# Editing a nanobody against Sm protein F

The target is eukaryotic Sm protein F: MSSPVNPKPFINSLIGKPIIVKLKWGMEYKGYLLSTDNYMNLQLAHTEEYINGQLAGNLGETLIRCNNVLYIRGLEEAEEGEMHEY

The starting nanobody, numbered sequentially like the target, is: AVQLQASGGGFVQPGGSLRLSCAASGFTFPPFAMGWFRQAPGKEREFVSYIRTIGGRTYYEDSVKGRFTISRDNSKNTVYLQMNSLRAEDTATYYCAADLYVGDPREDYDYWGQGTQVTVSS

Backbone model:
Amino acid sequence: MSSPVNPKPFINSLIGKPIIVKLKWGMEYKGYLLSTDNYMNLQLAHTEEYINGQLAGNLGETLIRCNNVLYIRGLEEAEEGEMHEY
Amino acid sequence: AVQLQASGGGFVQPGGSLRLSCAASGFTFPPFAMGWFRQAPGKEREFVSYIRTIGGRTYYEDSVKGRFTISRDNSKNTVYLQMNSLRAEDTATYYCAADLYVGDPREDYDYWGQGTQVTVSS
């Protein structure tokens, strides 16, 4: 039988697309999702850091630990800009 | 292989100064942050300071603010900790570490150096 639906397919559907990742401490990261691993850690490209809504820096390629993520949101289409909490 | 080589420790009287160095090699791209931790005999390892690779933003544990300064020389892949106004309570093994992941670099680090001993006594 096929596996049950879970939030992992949403995250996998974002590979290659622009996303926003908000951390539990309030920082936000915009970038393209390059990959996710078995622990759902994220690898982003062209990553911008936002603090209090303001661009704080360009970080290039970055890694995000899954346990720090508050939510992930897609940016490519308005109807697909859903939020998913970890 | 990633290597972090800490040096610059030694013996110093209270009120004195030391400068620690951490030479980094083997990274395929820059870590998000590098930092210093310390561990005194019989105590848990504690965060001291970190510096972000991009933008150079720094953070300090409250007990060392105003006395310690972290800095980075990107041309030499080296991070420094200038320790001034040293106190007996600063006696510890100081470890350099590197964190690959964005976030709050007071948490677990991915790579660790062997440490350098700092002893502050009369």

All structures here, and all judgments of whether binding rises, falls or holds, are computed rather than measured.

## R52Q+V102I

The binder's R52, in CDR2, forms a salt bridge with target E49. Its V102, in CDR3, rests against target Y29, T62 and I64 and pairs backbones with L63. What does R52Q+V102I do to predicted binding?

Nothing notable, so the starting design remains the current lead. I102 keeps valine's contacts and adds a backbone hydrogen bond to target N68. Q52 only grazes the target, but binder R57 takes over the salt bridge, which may offset the loss.

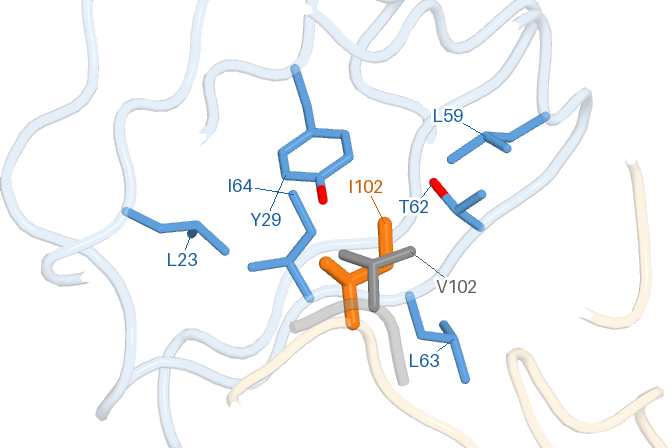
V102I is shown with the old side chain gray, the new one orange, and target residues including Y29, T62 and I64 blue. Dashes in these pictures mark polar contacts in a single prediction; a bond that most other predictions lack is treated as absent in the text.

## D99Q+Y101I

In CDR3, D99 pairs with the charge of target R65, while Y101 lies against target L63, I64 and R65. Is the interaction likely to be reinforced by D99Q+Y101I?

No, it is likely undermined severely. The mutant cannot be placed reliably on the target. Losing the charge, the aromatic ring or both could be responsible.

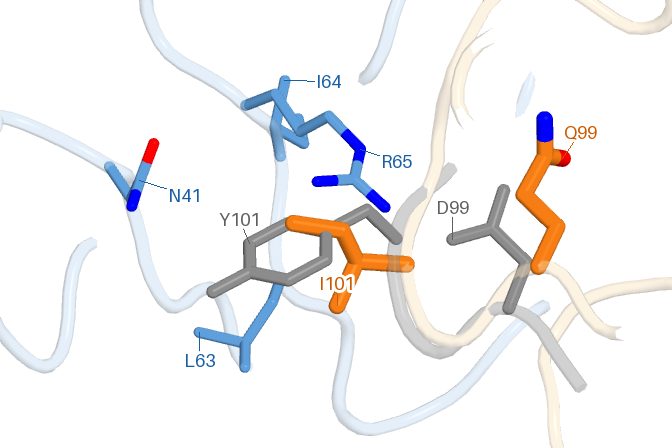
Y101I and D99Q appear beside target N41, L63, I64 and R65.

## F29R+G55I+V102I

F29 in CDR1 touches target L63, G55 in CDR2 has no steady partner, and V102 meets target Y29, T62 and I64. Does F29R+G55I+V102I disrupt association?

No, association is predicted to improve, and this mutant becomes the current lead. R29 forms a salt bridge with target E61, I55 brushes target E49, A56, G57 and L59, and I102 again bonds to target N68. The new charge pair plausibly helps, though its share is not isolated.

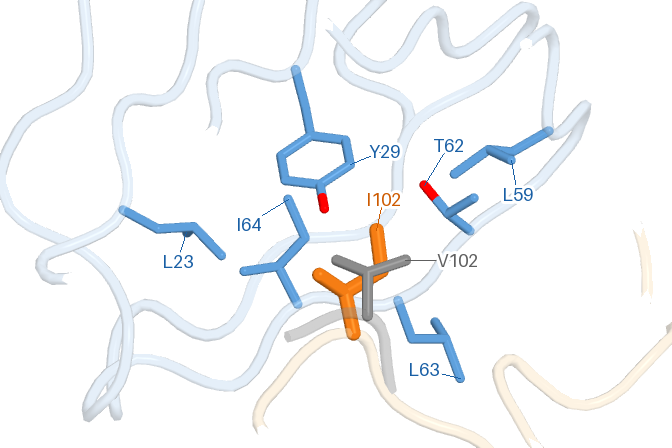
V102I is drawn among target Y29, T62, L63 and I64.

## R29K+I102T

Binder R29 now pairs with target E61, and I102 sits against target Y29, T62 and I64. How does R29K+I102T affect binding?

It greatly weakens predicted binding. K29 touches target E61 without a salt bridge, while T102 keeps its neighbors and adds a hydrogen bond to the backbone of target L63. That bond may not repay the lost charge pair or the cost of burying a hydroxyl.

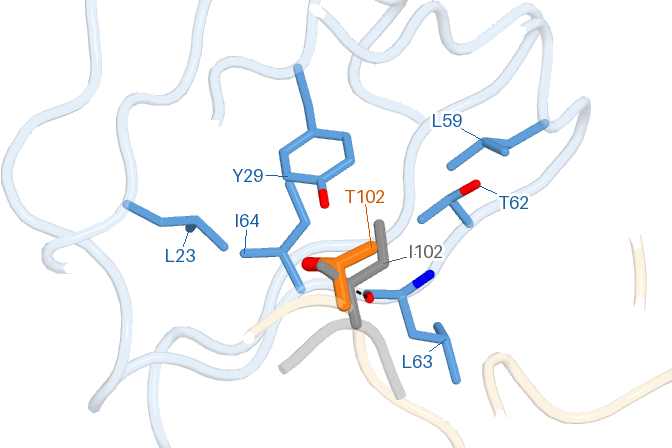
I102T is shown with target Y29, T62, L63 and I64.

## R52Q+I55L

In CDR2, R52 forms its salt bridge with target E49, and I55 skims the target strands around G57 and L59. Is R52Q+I55L likely to reinforce the interaction?

Yes, reinforcement is predicted, making this the current lead. L55 settles against target E49, G57 and L59. Target E49 takes a hydrogen bond from Q52 and a salt bridge from binder R57. Binder F32 also gains target L59, while L100 loosens from target L63. Since R52Q appeared earlier in a neutral mutant, leucine's closer fit seems the likelier cause.

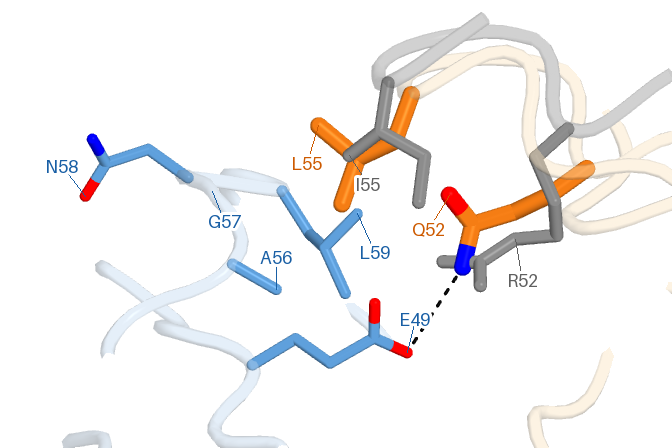
I55L and R52Q appear with target E49, G57 and L59.

## F32W+L55Y+D104W

F32 in CDR1 contacts target L59, L55 covers target E49, G57 and L59, and D104 in CDR3 leans on target W25. What does F32W+L55Y+D104W do to binding?

Modelled binding falls sharply. Both tryptophans keep the old partners, and Y55 bonds to the backbone of target N58, but Q52 loses its bond to target E49 and R57 leaves target I51. The larger rings may displace their neighbors.

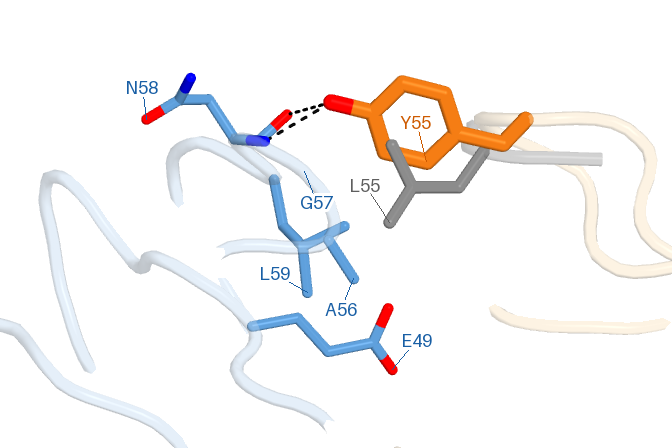
L55Y is drawn beside target E49, G57, N58 and L59.

## R29W+F32L

Within CDR1, R29 holds target E61 by charge and hydrogen bonding and touches L63, while F32 meets target L59. Does R29W+F32L disrupt association?

Yes, severe disruption is predicted. W29 touches the same residues without the polar bonds, L32 shifts to target T62, and Q52 loses its bond to target E49. As with lysine, the missing salt bridge at binder position 29 may matter.

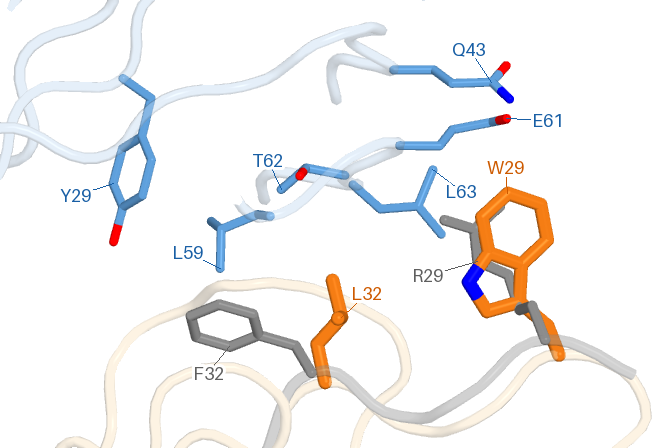
R29W and F32L are shown near target L59, E61, T62 and L63.

## A33Y+Y101F

A33 in CDR1 makes no lasting target contact, whereas Y101 lies across target N41, L63, I64 and R65. Is the interaction likely to be reinforced by A33Y+Y101F?

Yes, it is likely reinforced, and both edits enter the current lead. F101 keeps tyrosine's partners, Y33 finds none, and binder R57 loses contact with target I51. These contacts do not explain the gain. Shedding a hydroxyl could ease burial of the ring, or Y33 could steady the binder's loops.

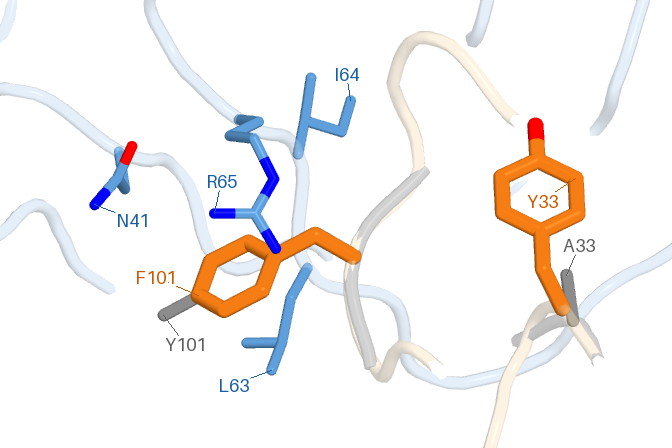
Y101F and A33Y appear with target N41, L63, I64 and R65.

## I54V+I102L+D104S

I54 in CDR2 touches target L59, and D104 touches target W25. I102 nestles against target Y29, T62 and I64, pairing backbones with L63 and R65. Does I54V+I102L+D104S disrupt association?

Yes, computed association suffers greatly. V54 and S104 keep their partners, but L102 reaches target L59 and loses the backbone bond to R65. Binder F32 moves from target L59 to T62, suggesting that leucine's different branching disturbs the local fit.

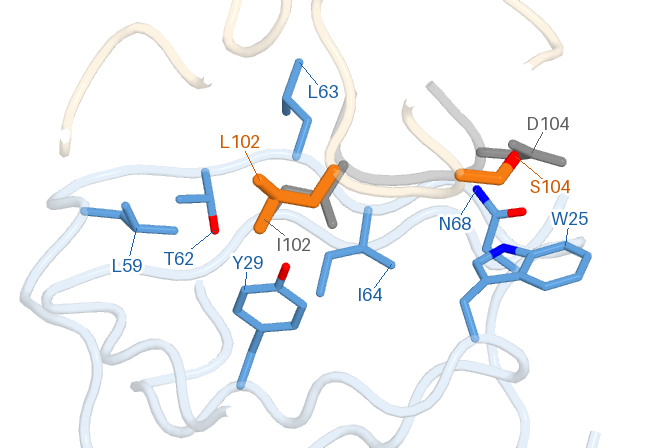
I102L and D104S are drawn with target W25, Y29, L59, T62 and I64.

## R57N+F101D+G103L

R57 in CDR2 pairs with target E49. In CDR3, F101 covers target N41 and L63 through R65, and G103 grazes target L23, W25 and N68. What does R57N+F101D+G103L do to binding?

Binding is predicted to be far weaker, and no trustworthy arrangement emerges. Removing a salt bridge, putting a charge on a partly nonpolar patch and enlarging a glycine could each contribute.

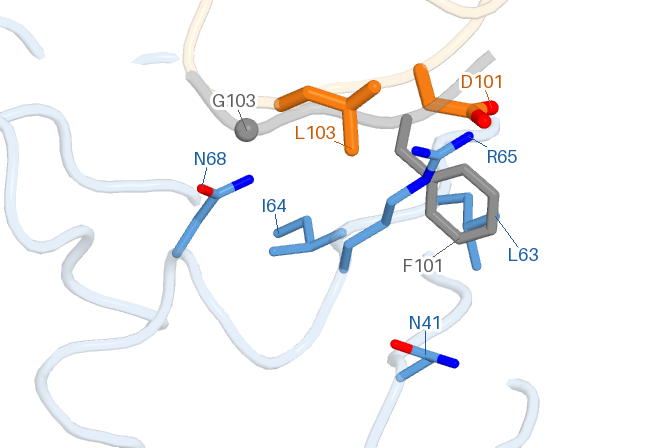
F101D and G103L are shown beside target N41, L63, R65 and N68.

## L55G+F101H+I102V

Binder L55 rests on target G57 and L59, F101 on target N41 and L63 through R65, and I102 on target Y29, T62 and I64. Is L55G+F101H+I102V likely to reinforce the interaction?

No, it is likely much weakened. G55 scarcely reaches target L59. H101 hydrogen bonds to target R65 but gives up N41 and I64, and V102 loses the backbone bond to target R65. Reduced nonpolar coverage is a reasonable explanation.

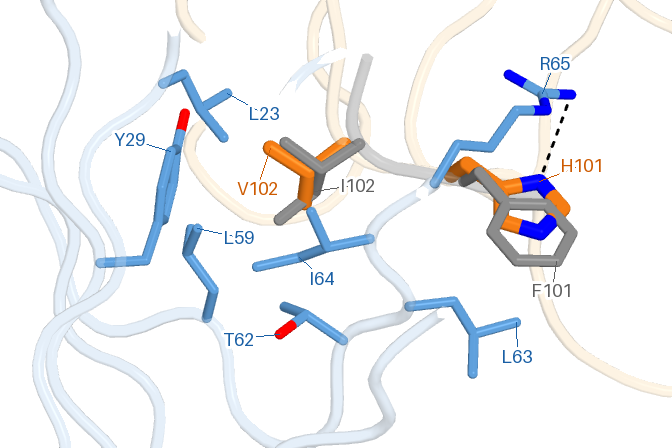
I102V and F101H appear among target Y29, T62, L63, I64 and R65.

## L55W+L100V

L55 sits against target G57 and L59, while L100 in CDR3 only brushes target L63. Does L55W+L100V disrupt association?

Yes, the predicted disruption is large. W55 adds contact with target N58, and V100 remains peripheral, so the contacts offer no clear cause. Tryptophan may be too bulky here, or valine may alter the shape of CDR3.

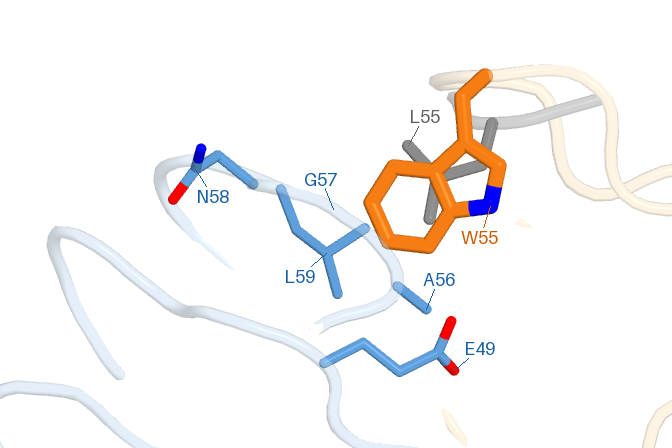
L55W is drawn with target G57, N58 and L59.

## L55I+D104N

The binder's L55 lies on target strand residues G57 and L59, and its D104 meets W25 in a target loop. What happens to binding with L55I+D104N?

It is expected to weaken. N104 still meets target W25, but I55 makes only glancing contacts. This fits the idea that leucine's shape suits the surface better than that of isoleucine, which branches nearer the backbone.

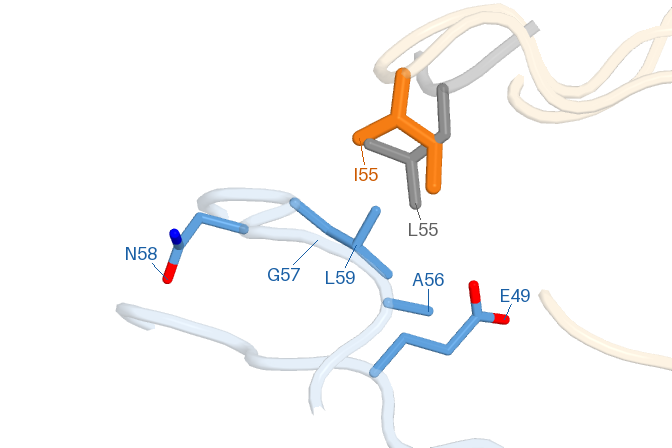
L55I is shown near target E49, A56, G57, N58 and L59.

## F101Q+I102Q

Together, binder F101 and I102 cover target Y29, N41 and the stretch from T62 to R65. Is the interaction likely to be reinforced by F101Q+I102Q?

No, it is likely undermined badly, with the binder's placement too uncertain to read contacts from. Polar amides are probably poor substitutes for hydrophobic side chains against this strand.

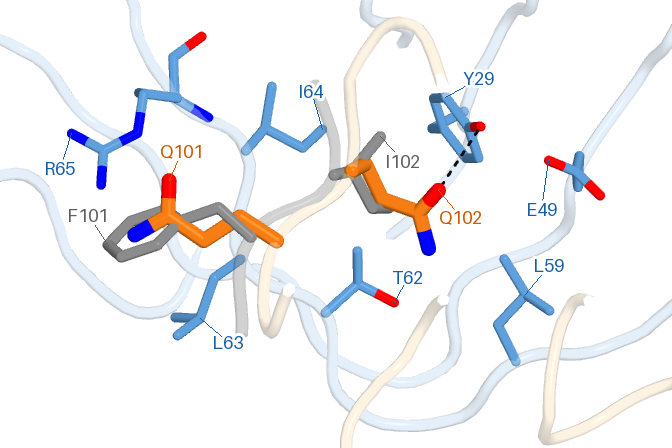
I102Q and F101Q appear beside target Y29, T62, L63, I64 and R65.

## F32K+F101R+D108E

F32 touches target L59, F101 spans target N41 and L63 through R65, and D108 in CDR3 skims target N67 and N68. Does F32K+F101R+D108E disrupt association?

Yes, modelled association is far poorer. R101 brings its positive charge near target R65, and K32 bonds to the backbone of target E61 as binder R29 loses its salt bridge there. These electrostatic costs may outweigh E108's new hydrogen bonds to target N67 and N68.

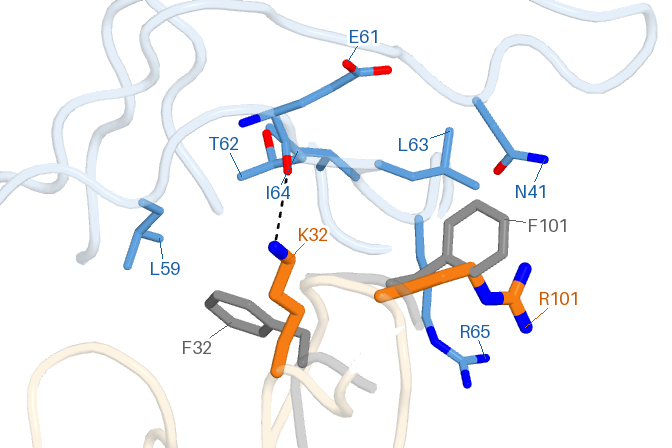
F101R and F32K are drawn with target L59, E61, T62, L63 and R65.

## L55I+F101H

Binder L55 contacts target G57 and L59, and F101 contacts target N41, L63, I64 and R65. What does L55I+F101H do to binding?

It lowers predicted binding. I55 trades target L59 for A56, and H101 again lets go of target N41 and I64. Either loss of coverage could account for the decline.

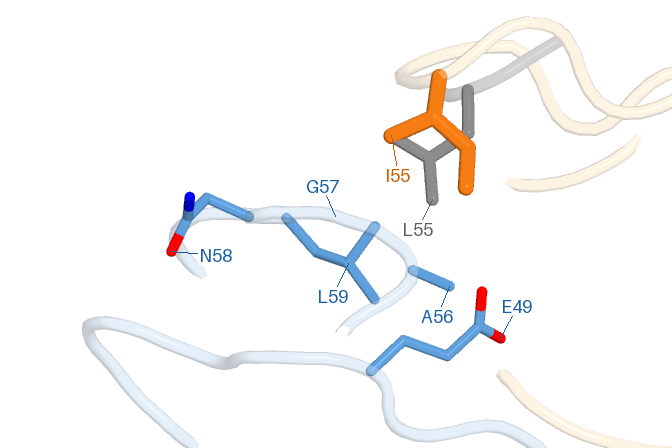
L55I appears alongside target A56, G57 and L59.

## G103F+D108W

In CDR3, G103 lightly contacts target L23, W25 and N68, and D108 grazes the target's helical N67 and N68. Is G103F+D108W likely to reinforce the interaction?

No, it is likely undermined. F103 reaches target R65, but W108 finds no stable partner. The loop may need glycine's flexibility, or benefit from aspartate's charge.

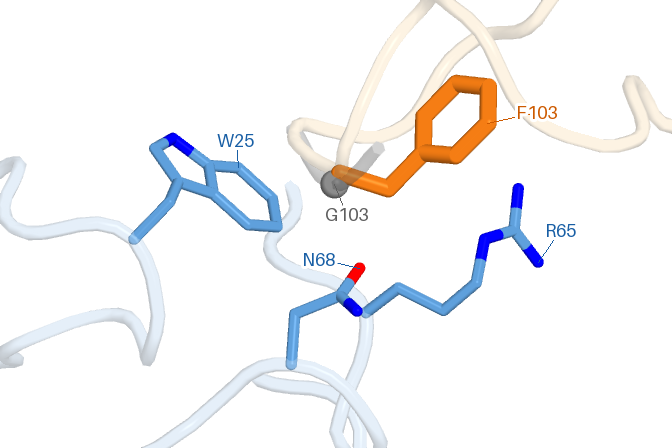
G103F is shown with target W25, R65 and N68.

## I54L+D99T

Binder I54 leans on target L59, and D99 forms a salt bridge with target R65. Does I54L+D99T disrupt association?

No, predicted association is about the same, and the current lead stays. L54 keeps its partner, and T99 hydrogen bonds to target R65. This salt bridge therefore seems replaceable, which points toward Y101I as the larger problem in D99Q+Y101I.

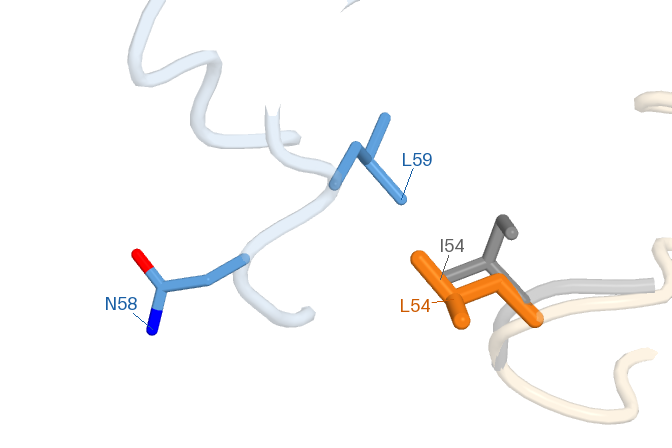
I54L is drawn beside target N58 and L59.

## F29R+A33Y+R52Q+G55L+Y101F+V102I

The best design overall carries these edits: AVQLQASGGGFVQPGGSLRLSCAASGFTRPPFYMGWFRQAPGKEREFVSYIQTILGRTYYEDSVKGRFTISRDNSKNTVYLQMNSLRAEDTATYYCAADLFIGDPREDYDYWGQGTQVTVSS

It is predicted to bind far better than the start, although confidence in its modelled interface is only moderate.

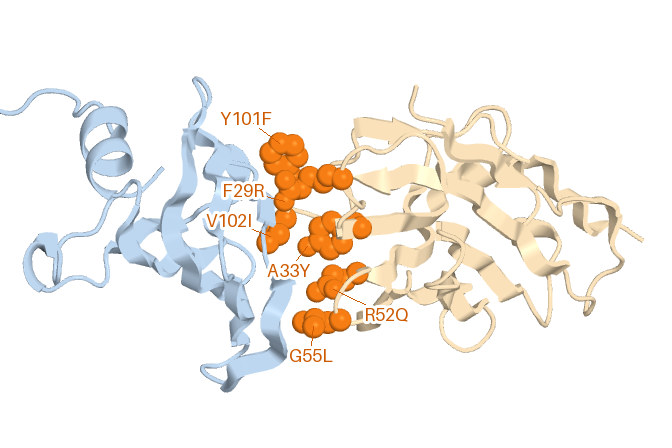
The whole final complex shows the target pale blue, the binder pale orange, and side chains that differ from the start as orange spheres.

What does this target want from a binder? The predictions favor a CDR3 that pairs backbones with target L63 and R65 and covers the adjoining surface with hydrophobic side chains: phenylalanine at binder position 101 and isoleucine at 102. Around target L59, they favor the binder's F32, leucine at 55, and isoleucine or leucine at 54.

Complementary charges complete the interface. Binder R29 and R57 pair with target E61 and E49, respectively, while binder D99 and D110 meet target R65, though threonine appears acceptable at 99. Binder D104 rests against target W25.

Because the edits always come in groups, advice on single positions remains an inference. With that caution, the predictions favor keeping glycine at binder position 103 and avoiding charged or strongly polar side chains at 101 and 102, leucine at 102, glycine or large rings at 55, and replacements at 29 that give up the salt bridge.